# Reworking a nanobody against a basic patch on UPF0102 protein A2620_03325

The surface covered by the binder is a strip of the target where arginines sit among exposed hydrophobic side chains, drawn from helices, strands and loops. The target is UPF0102 protein A2620_03325, from an unclassified Acidobacteriota bacterium, and the binder is a nanobody. Every structure and every outcome described here was computed by a model; none was measured in an experiment.

Target sequence: MAPEAAGEAEARRETGVRGETYAYWYLRRQGYTIVRRNYRTPHRRGEIDLIGWDGPVLAFVEVKTRTTATGGPPERAVDAAKQQELVGMARDYLARRQLADVPTRFDVLALEAKAGAAPRVRLHKGAFGGG

Starting nanobody: QVQLAESGGGLVQAGGSLRLSCAASGRTDDIYLMGWFRQAPGKERDFVAGILLPNGATYYADSVKGRFTITRDNYKNTLYLQMDSLKPEDTAVYYCKGSVLDPSVLRDYVVWGQGTLVTVSS

The predicted pose of the binder on its target:
Amino acid sequence: MAPEAAGEAEARRETGVRGETYAYWYLRRQGYTIVRRNYRTPHRRGEIDLIGWDGPVLAFVEVKTRTTATGGPPERAVDAAKQQELVGMARDYLARRQLADVPTRFDVLALEAKAGAAPRVRLHKGAFGGG
Amino acid sequence: QVQLAESGGGLVQAGGSLRLSCAASGRTDDIYLMGWFRQAPGKERDFVAGILLPNGATYYADSVKGRFTITRDNYKNTLYLQMDSLKPEDTAVYYCKGSVLDPSVLRDYVVWGQGTLVTVSS
Repeated sequence: MAPEAAGEAEARRETGVRGETYAYWYLRRQGYTIVRRNYRTPHRRGEIDLIGWDGPVLAFVEVKTRTTATGGPPERAVDAAKQQELVGMARDYLARRQLADVPTRFDVLALEAKAGAAPRVRLHKGAFGGG
Repeated sequence: QVQLAESGGGLVQAGGSLRLSCAASGRTDDIYLMGWFRQAPGKERDFVAGILLPNGATYYADSVKGRFTITRDNYKNTLYLQMDSLKPEDTAVYYCKGSVLDPSVLRDYVVWGQGTLVTVSS
């Protein structure tokens, strides 16, 4: 009784605090080569949570973490203002790294944390940007 | 901590071939992407070709597709650019580029070689 309750509380806290780190390892298991975390630029608001190569495609990944019970808005939704922010930051990254003529993509990785359970992961490749 | 050194440049007649090499030294395990750029007199440094090291995916500028081939040998520390059907427009200083990931902080940065001159005479 007490050990299970303590383990569940700690797991919830770790999942809530470590959602982006969980996403990093998950994407590596999916074959991504992650090359940057928490990318910011001095002249733009926001940040790109993870940047990595999915085979020949450079993916810019938004991580969404939910720590409450199931339900709520669709996890893949990124509003138009946020999309424009991410596109601008991605263009800055490409320029600063002199990455011409590579295919790019914007992904959303949704993590749903549940008490006493492993998080549910949904990866939405190409969730916005190009289409 | 990563250093790149190009070699293999020289003078060649139009239609000829040349092979450039780029030797990487230092913390070479941290390199995840390598490539070639070139700078002609009075012009900016332009992308030529690149290779993503974990999976070998290659990228080429349109102006060199079908004529240039980027490869990496079994040493993992040496990058090559085979340049065939050379044109006078290919005359430039060719630079090797490495994109390096510092895994301890998950930040990447770029390193450049010093360049090797390729002159294509008509």

Residue numbers simply count along each chain, so they do not follow an antibody numbering scheme. On the target, the strand residues T33 to R37 ran through the middle of the site, with Y24, Y93, R96 and R97 on helices and W53, P56, L99, V102 and P103 around them. In the starting model, the binder's CDR2 lay over W53, G55 and P56, while its CDR3 met the strand and the arginines. Binder D108 formed salt bridges with target R36 and R97. Each trial below was judged against the parent, meaning the best design so far.

1. The first trial made one change in CDR3, K97R. The effect of K97R on binding, judged against the parent, was predicted to be a large reduction. In the parent, the K97 side chain hydrogen-bonded to the backbone of target R97 and Q98. The arginine variant could not be placed with confidence, so its new contacts are unknown. Since the positive charge was kept, the larger side chain may have been the difficulty. The parent stayed.

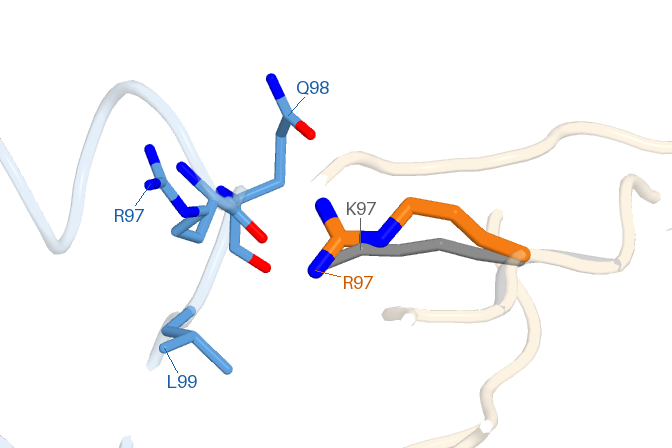
K97R near target residues R97, Q98 and L99, with the old side chain in gray, the new one in orange and the target in blue; the variant is laid onto the earlier design's pose. Only one of the repeated predictions is pictured each time, with dashes for its possible hydrogen bonds; some don't hold up in repeat predictions, and the text doesn't count them.

2. The next trial paired P54G in CDR2 with L106A in CDR3. According to the prediction, the P54G + L106A variant bound the target far worse than the parent. P54 had rested against target T33; L106 had covered Y24 and R37 and paired backbone to backbone with R37. No trustworthy pose came back. Both changes removed nonpolar bulk, which probably hurt, but the trial cannot say which mattered more. The parent was kept.

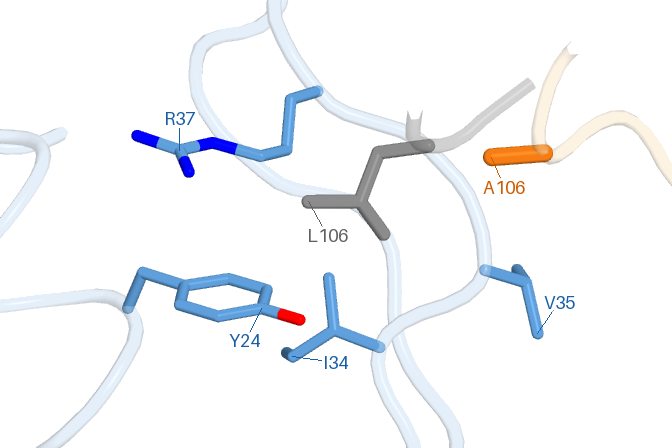
L106A near target residues Y24, I34, V35 and R37.

3. Two changes came together again, Y59I in CDR2 and D108F in CDR3. Flag on Y59I + D108F: possible affinity loss, and a large one by the model's estimate. Y59 had touched target W53, V102 and P103, and its side chain had hydrogen-bonded to the backbone of P56. D108 had bridged R36 and R97 and hydrogen-bonded to Y93. The variant's interface was not resolved. Losing a negative charge beside arginines is a likely cost, though the two changes were not separated. The parent stood.

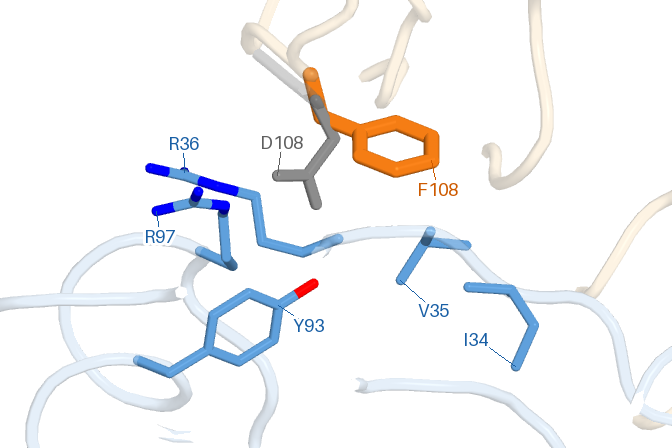
D108F near target residues I34, V35, R36, Y93 and R97, with the variant laid onto the earlier design's pose.

4. This trial made a single change in CDR1, Y32F. The effect of Y32F on binding, judged against the parent, was predicted to be a reduction. Y32 had sat against target V35, with no hydrogen bond listed for its hydroxyl. Phenylalanine keeps the ring and drops only that hydroxyl, so the old contacts do not explain the result, and the new ones could not be read reliably. The parent was unchanged.

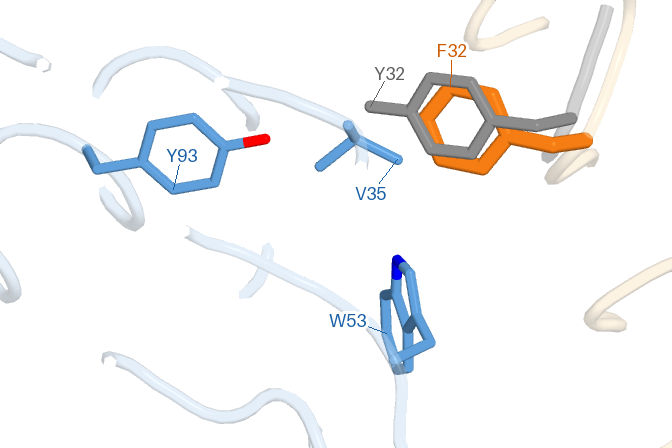
Y32F near target residues V35, W53 and Y93.

5. One position along in CDR1, the change was L33F. According to the prediction, the L33F variant bound the target far worse than the parent. L33 had made only marginal contact with target W53 and L99. The phenylalanine had no dependable placement; a bulky, rigid ring may simply have been too much for this spot. The parent remained.

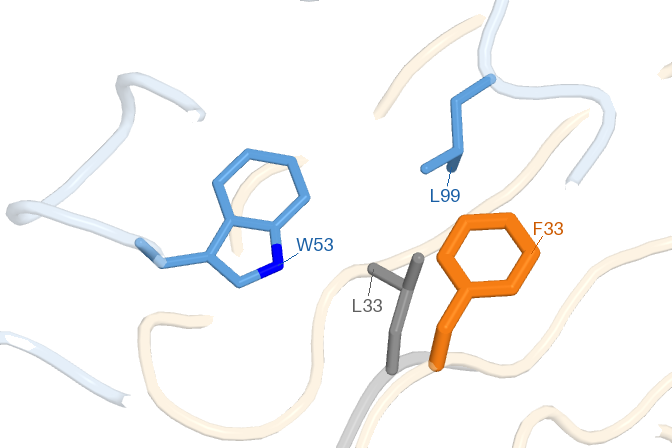
L33F near target residues W53 and L99.

6. The same position was then changed to methionine, L33M. Flag on L33M: possible affinity gain, with a large predicted margin. Where leucine had only grazed target W53 and L99, M33 lay firmly against both. The backbone pairing between L106 and target R37 disappeared from the model, yet the design still came out well ahead. Methionine's long, flexible, nonpolar chain probably suits these neighbors. L33M was carried forward, making this the new parent.

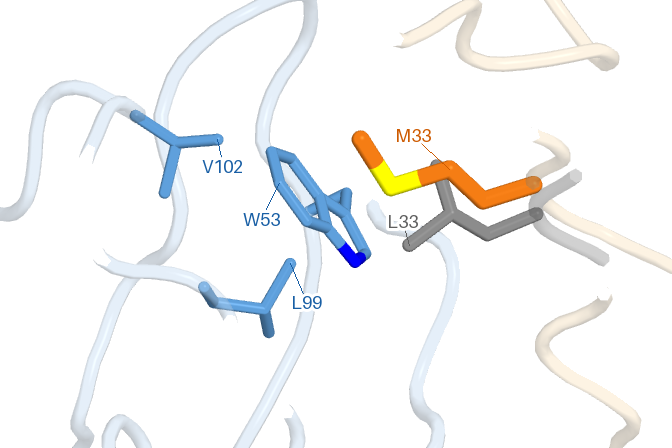
L33M near target residues W53, L99 and V102.

7. In CDR2, the change was A57G. The effect of A57G on binding, judged against the parent, was predicted to be a large reduction. A57 had touched target P56, and glycine has no side chain to do so. The modelled complex was no longer reliable. Loss of that small nonpolar contact, perhaps with a looser loop, is a plausible reason. The parent kept its place.

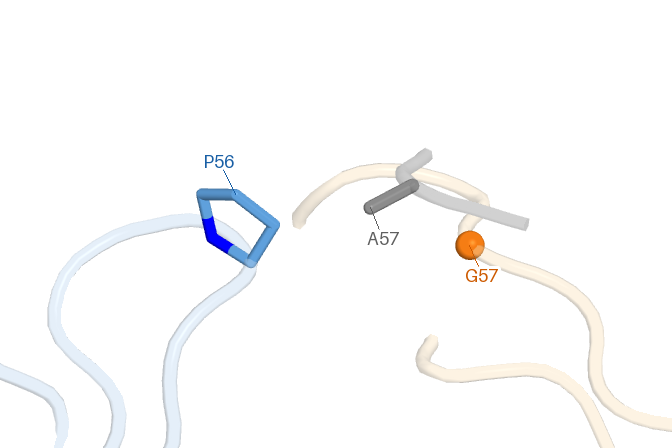
A57G near target residue P56.

8. Back in CDR3, the change was L101P. According to the prediction, the L101P variant bound the target far worse than the parent. L101 had rested on target V35. With proline there, the model could not settle on an interface. Proline is nonpolar too, so its restriction of the backbone is the likelier problem. The parent was retained.

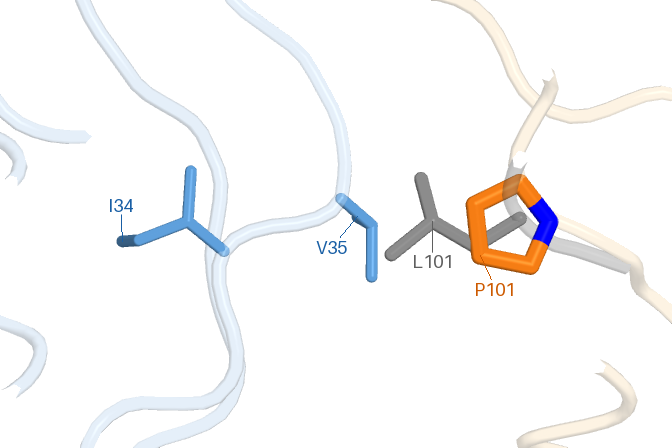
L101P near target residues I34 and V35, with the variant laid onto the earlier design's pose.

9. Next came L106Y, also in CDR3. Flag on L106Y: possible no-op for affinity, since the model ranked it about level with the parent. Tyrosine covered the same two target residues as leucine, Y24 and R37, and the backbone pairing with R37 returned. Its ring apparently served as well as leucine's side chain, but the regained pairing brought no clear predicted benefit. L106Y was not carried forward.

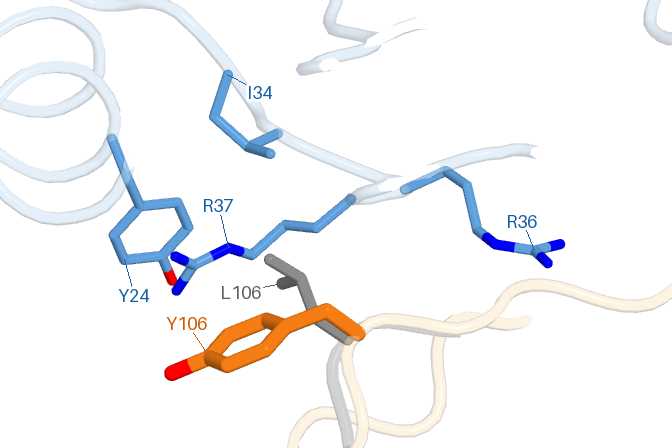
L106Y near target residues Y24, I34, R36 and R37.

10. This trial joined Y59R in CDR2 to D108E in CDR3. The effect of Y59R + D108E on binding, judged against the parent, was predicted to be a large reduction. Y59 had met target V102 and P103 and hydrogen-bonded to the backbone of P56. D108 had touched V35, Y93 and R97, with a hydrogen bond to Y93 and a salt bridge to R97. No firm pose emerged. Glutamate keeps the negative charge, so charge alone may not be enough, but Y59R could equally be to blame. The parent stayed.

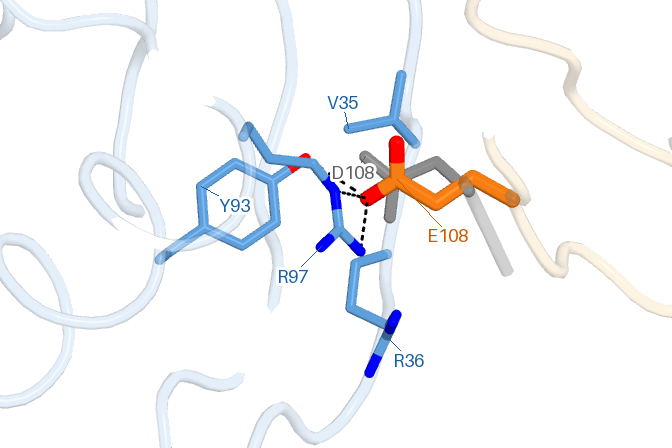
D108E near target residues V35, R36, Y93 and R97.

11. Near the end of CDR3, the change was V110I. According to the prediction, the V110I variant bound the target better than the parent. Both side chains rested on target R97, so the listed contacts do not explain the gain. Isoleucine's slightly greater nonpolar bulk may have helped. V110I was carried forward alongside L33M, and that design became the parent.

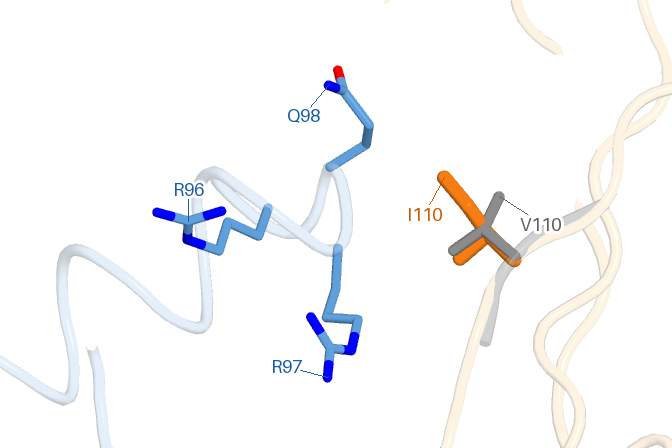
V110I near target residues R96, R97 and Q98.

12. Position 108 was then changed alone, D108V. Flag on D108V: possible affinity loss, again predicted to be large. The parent's aspartate held a salt bridge to target R97, a hydrogen bond to Y93 and a backbone hydrogen bond to R97. Valine left the model without a confident interface. It is close to aspartate in size but uncharged, so the missing charge is the probable cause. The parent was kept.

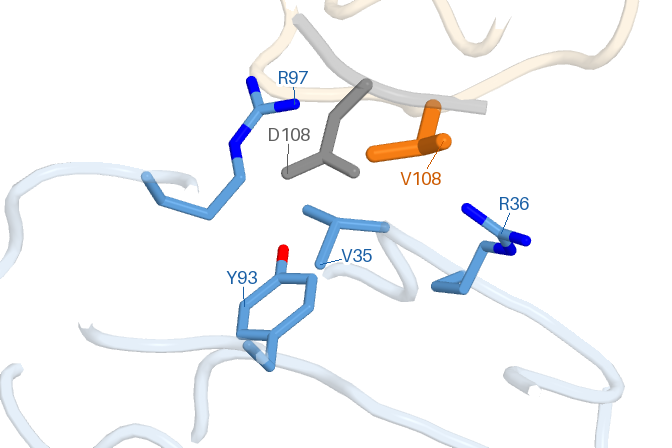
D108V near target residues V35, R36, Y93 and R97.

13. L101 was changed again, this time as L101E. The effect of L101E on binding, judged against the parent, was predicted to be a large reduction. Leucine had sat on target V35, and the glutamate could not be positioned reliably. A charged group is a poor replacement for a nonpolar one beside valine, which probably accounts for the drop. The parent held.

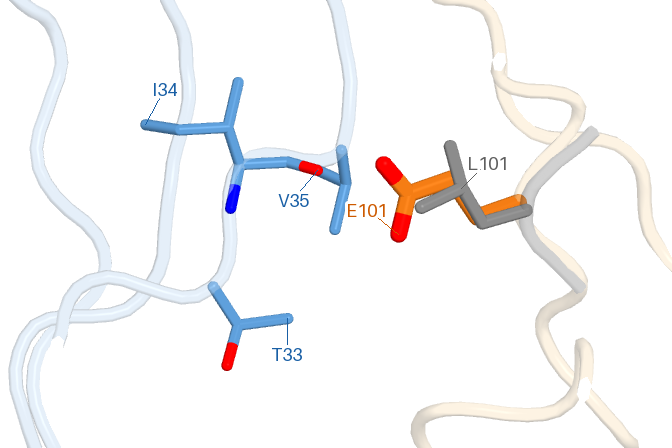
L101E near target residues T33, I34 and V35, with the variant laid onto the earlier design's pose.

14. Two changes followed, N55L in CDR2 and R107Q in CDR3. According to the prediction, the N55L + R107Q variant bound the target worse than the parent. This time the pose was readable. L55 still touched target G55 but lost the hydrogen bond to its backbone. Q107 replaced a like-charge encounter with R36 by a hydrogen bond. The lost bond at position 55 may have outweighed that exchange, though the pair was never split. The parent stayed.

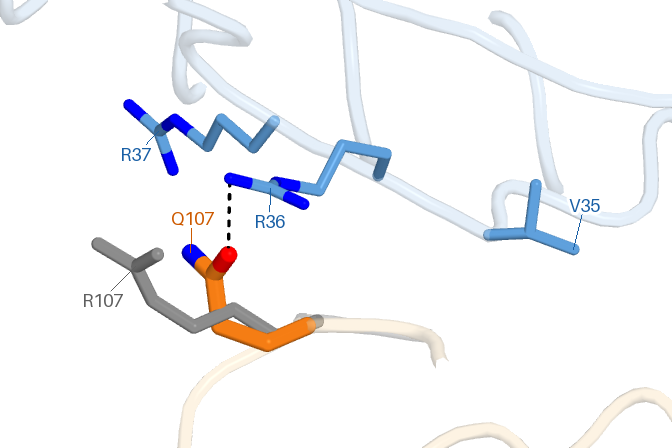
R107Q near target residues V35, R36 and R37.

15. This trial brought back Y32F, now joined to L106V. Flag on Y32F + L106V: possible affinity gain, of moderate size. F32 kept tyrosine's contacts with target V35 and W53. V106 kept Y24, R37 and the backbone pairing, and added I34 and R36; D108 also gained a backbone pairing with V35. The wider contact around V106 may have helped, but the trial does not divide the credit. Both changes were carried forward into a new parent.

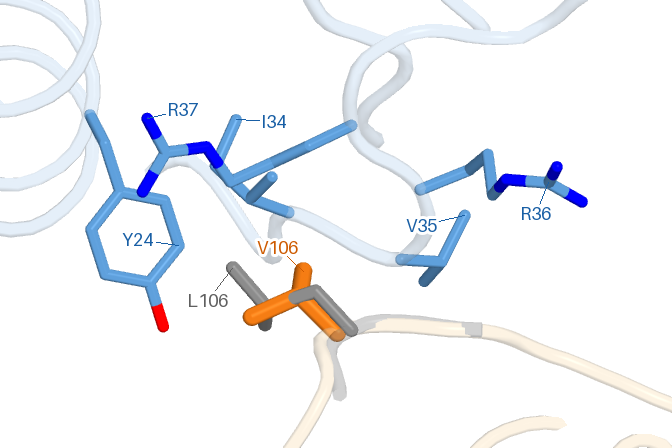
L106V near target residues Y24, I34, V35, R36 and R37.

16. Then D108F was made on its own. The effect of D108F on binding, judged against the parent, was predicted to be a large reduction. The aspartate had held its salt bridge to target R97, its hydrogen bond to Y93 and the backbone pairing with V35. The phenylalanine variant gave no reliable pose. A bulky, uncharged ring cannot replace the salt bridge, the likeliest reason for the loss. The parent stayed.

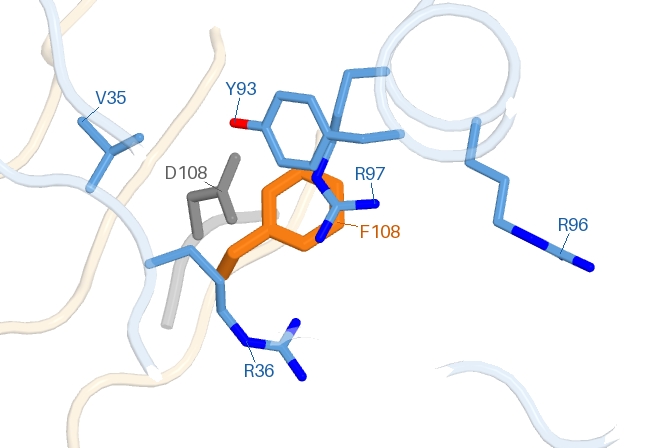
D108F near target residues V35, R36, Y93, R96 and R97, with the variant laid onto the earlier design's pose.

The overall best was therefore the design from trial 15, carrying L33M, V110I, Y32F and L106V. It was predicted to bind far better than the starting nanobody, with a confidently modelled interface.

Final nanobody: QVQLAESGGGLVQAGGSLRLSCAASGRTDDIFMMGWFRQAPGKERDFVAGILLPNGATYYADSVKGRFTITRDNYKNTLYLQMDSLKPEDTAVYYCKGSVLDPSVVRDYIVWGQGTLVTVSS

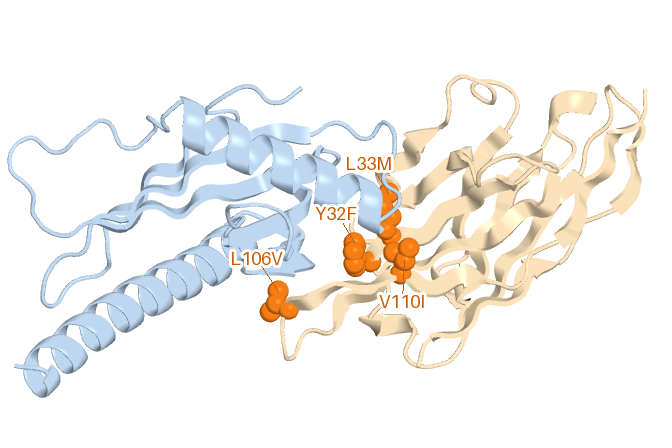
The whole final complex, with the target in pale blue, the binder in pale orange and the side chains that differ from the start as orange spheres.

What, then, does this target want from a binder? The predictions favor an aspartate at 108, facing target R97 and Y93: valine and phenylalanine each failed there alone, while glutamate was seen only beside Y59R. They favor lysine at 97, reaching the backbone of R97 and Q98, and not the larger arginine.

Around the charges, the site favors fitted nonpolar contacts. Position 33 did best with flexible methionine against W53 and L99, and poorly with phenylalanine. Position 101 favored leucine on V35, not proline or a charge. Position 57 favored alanine over glycine at P56, and position 110 favored isoleucine over valine at R97. Position 106 tolerated leucine or tyrosine, and valine did well alongside Y32F; alanine appeared only in a losing pair.

Some questions stay open. Y32F lost alone in the starting design and gained beside L106V in a later one, so its own value is unclear. P54, N55, Y59 and R107 were changed only in losing pairs, so keeping them is the cautious choice, not a proven need.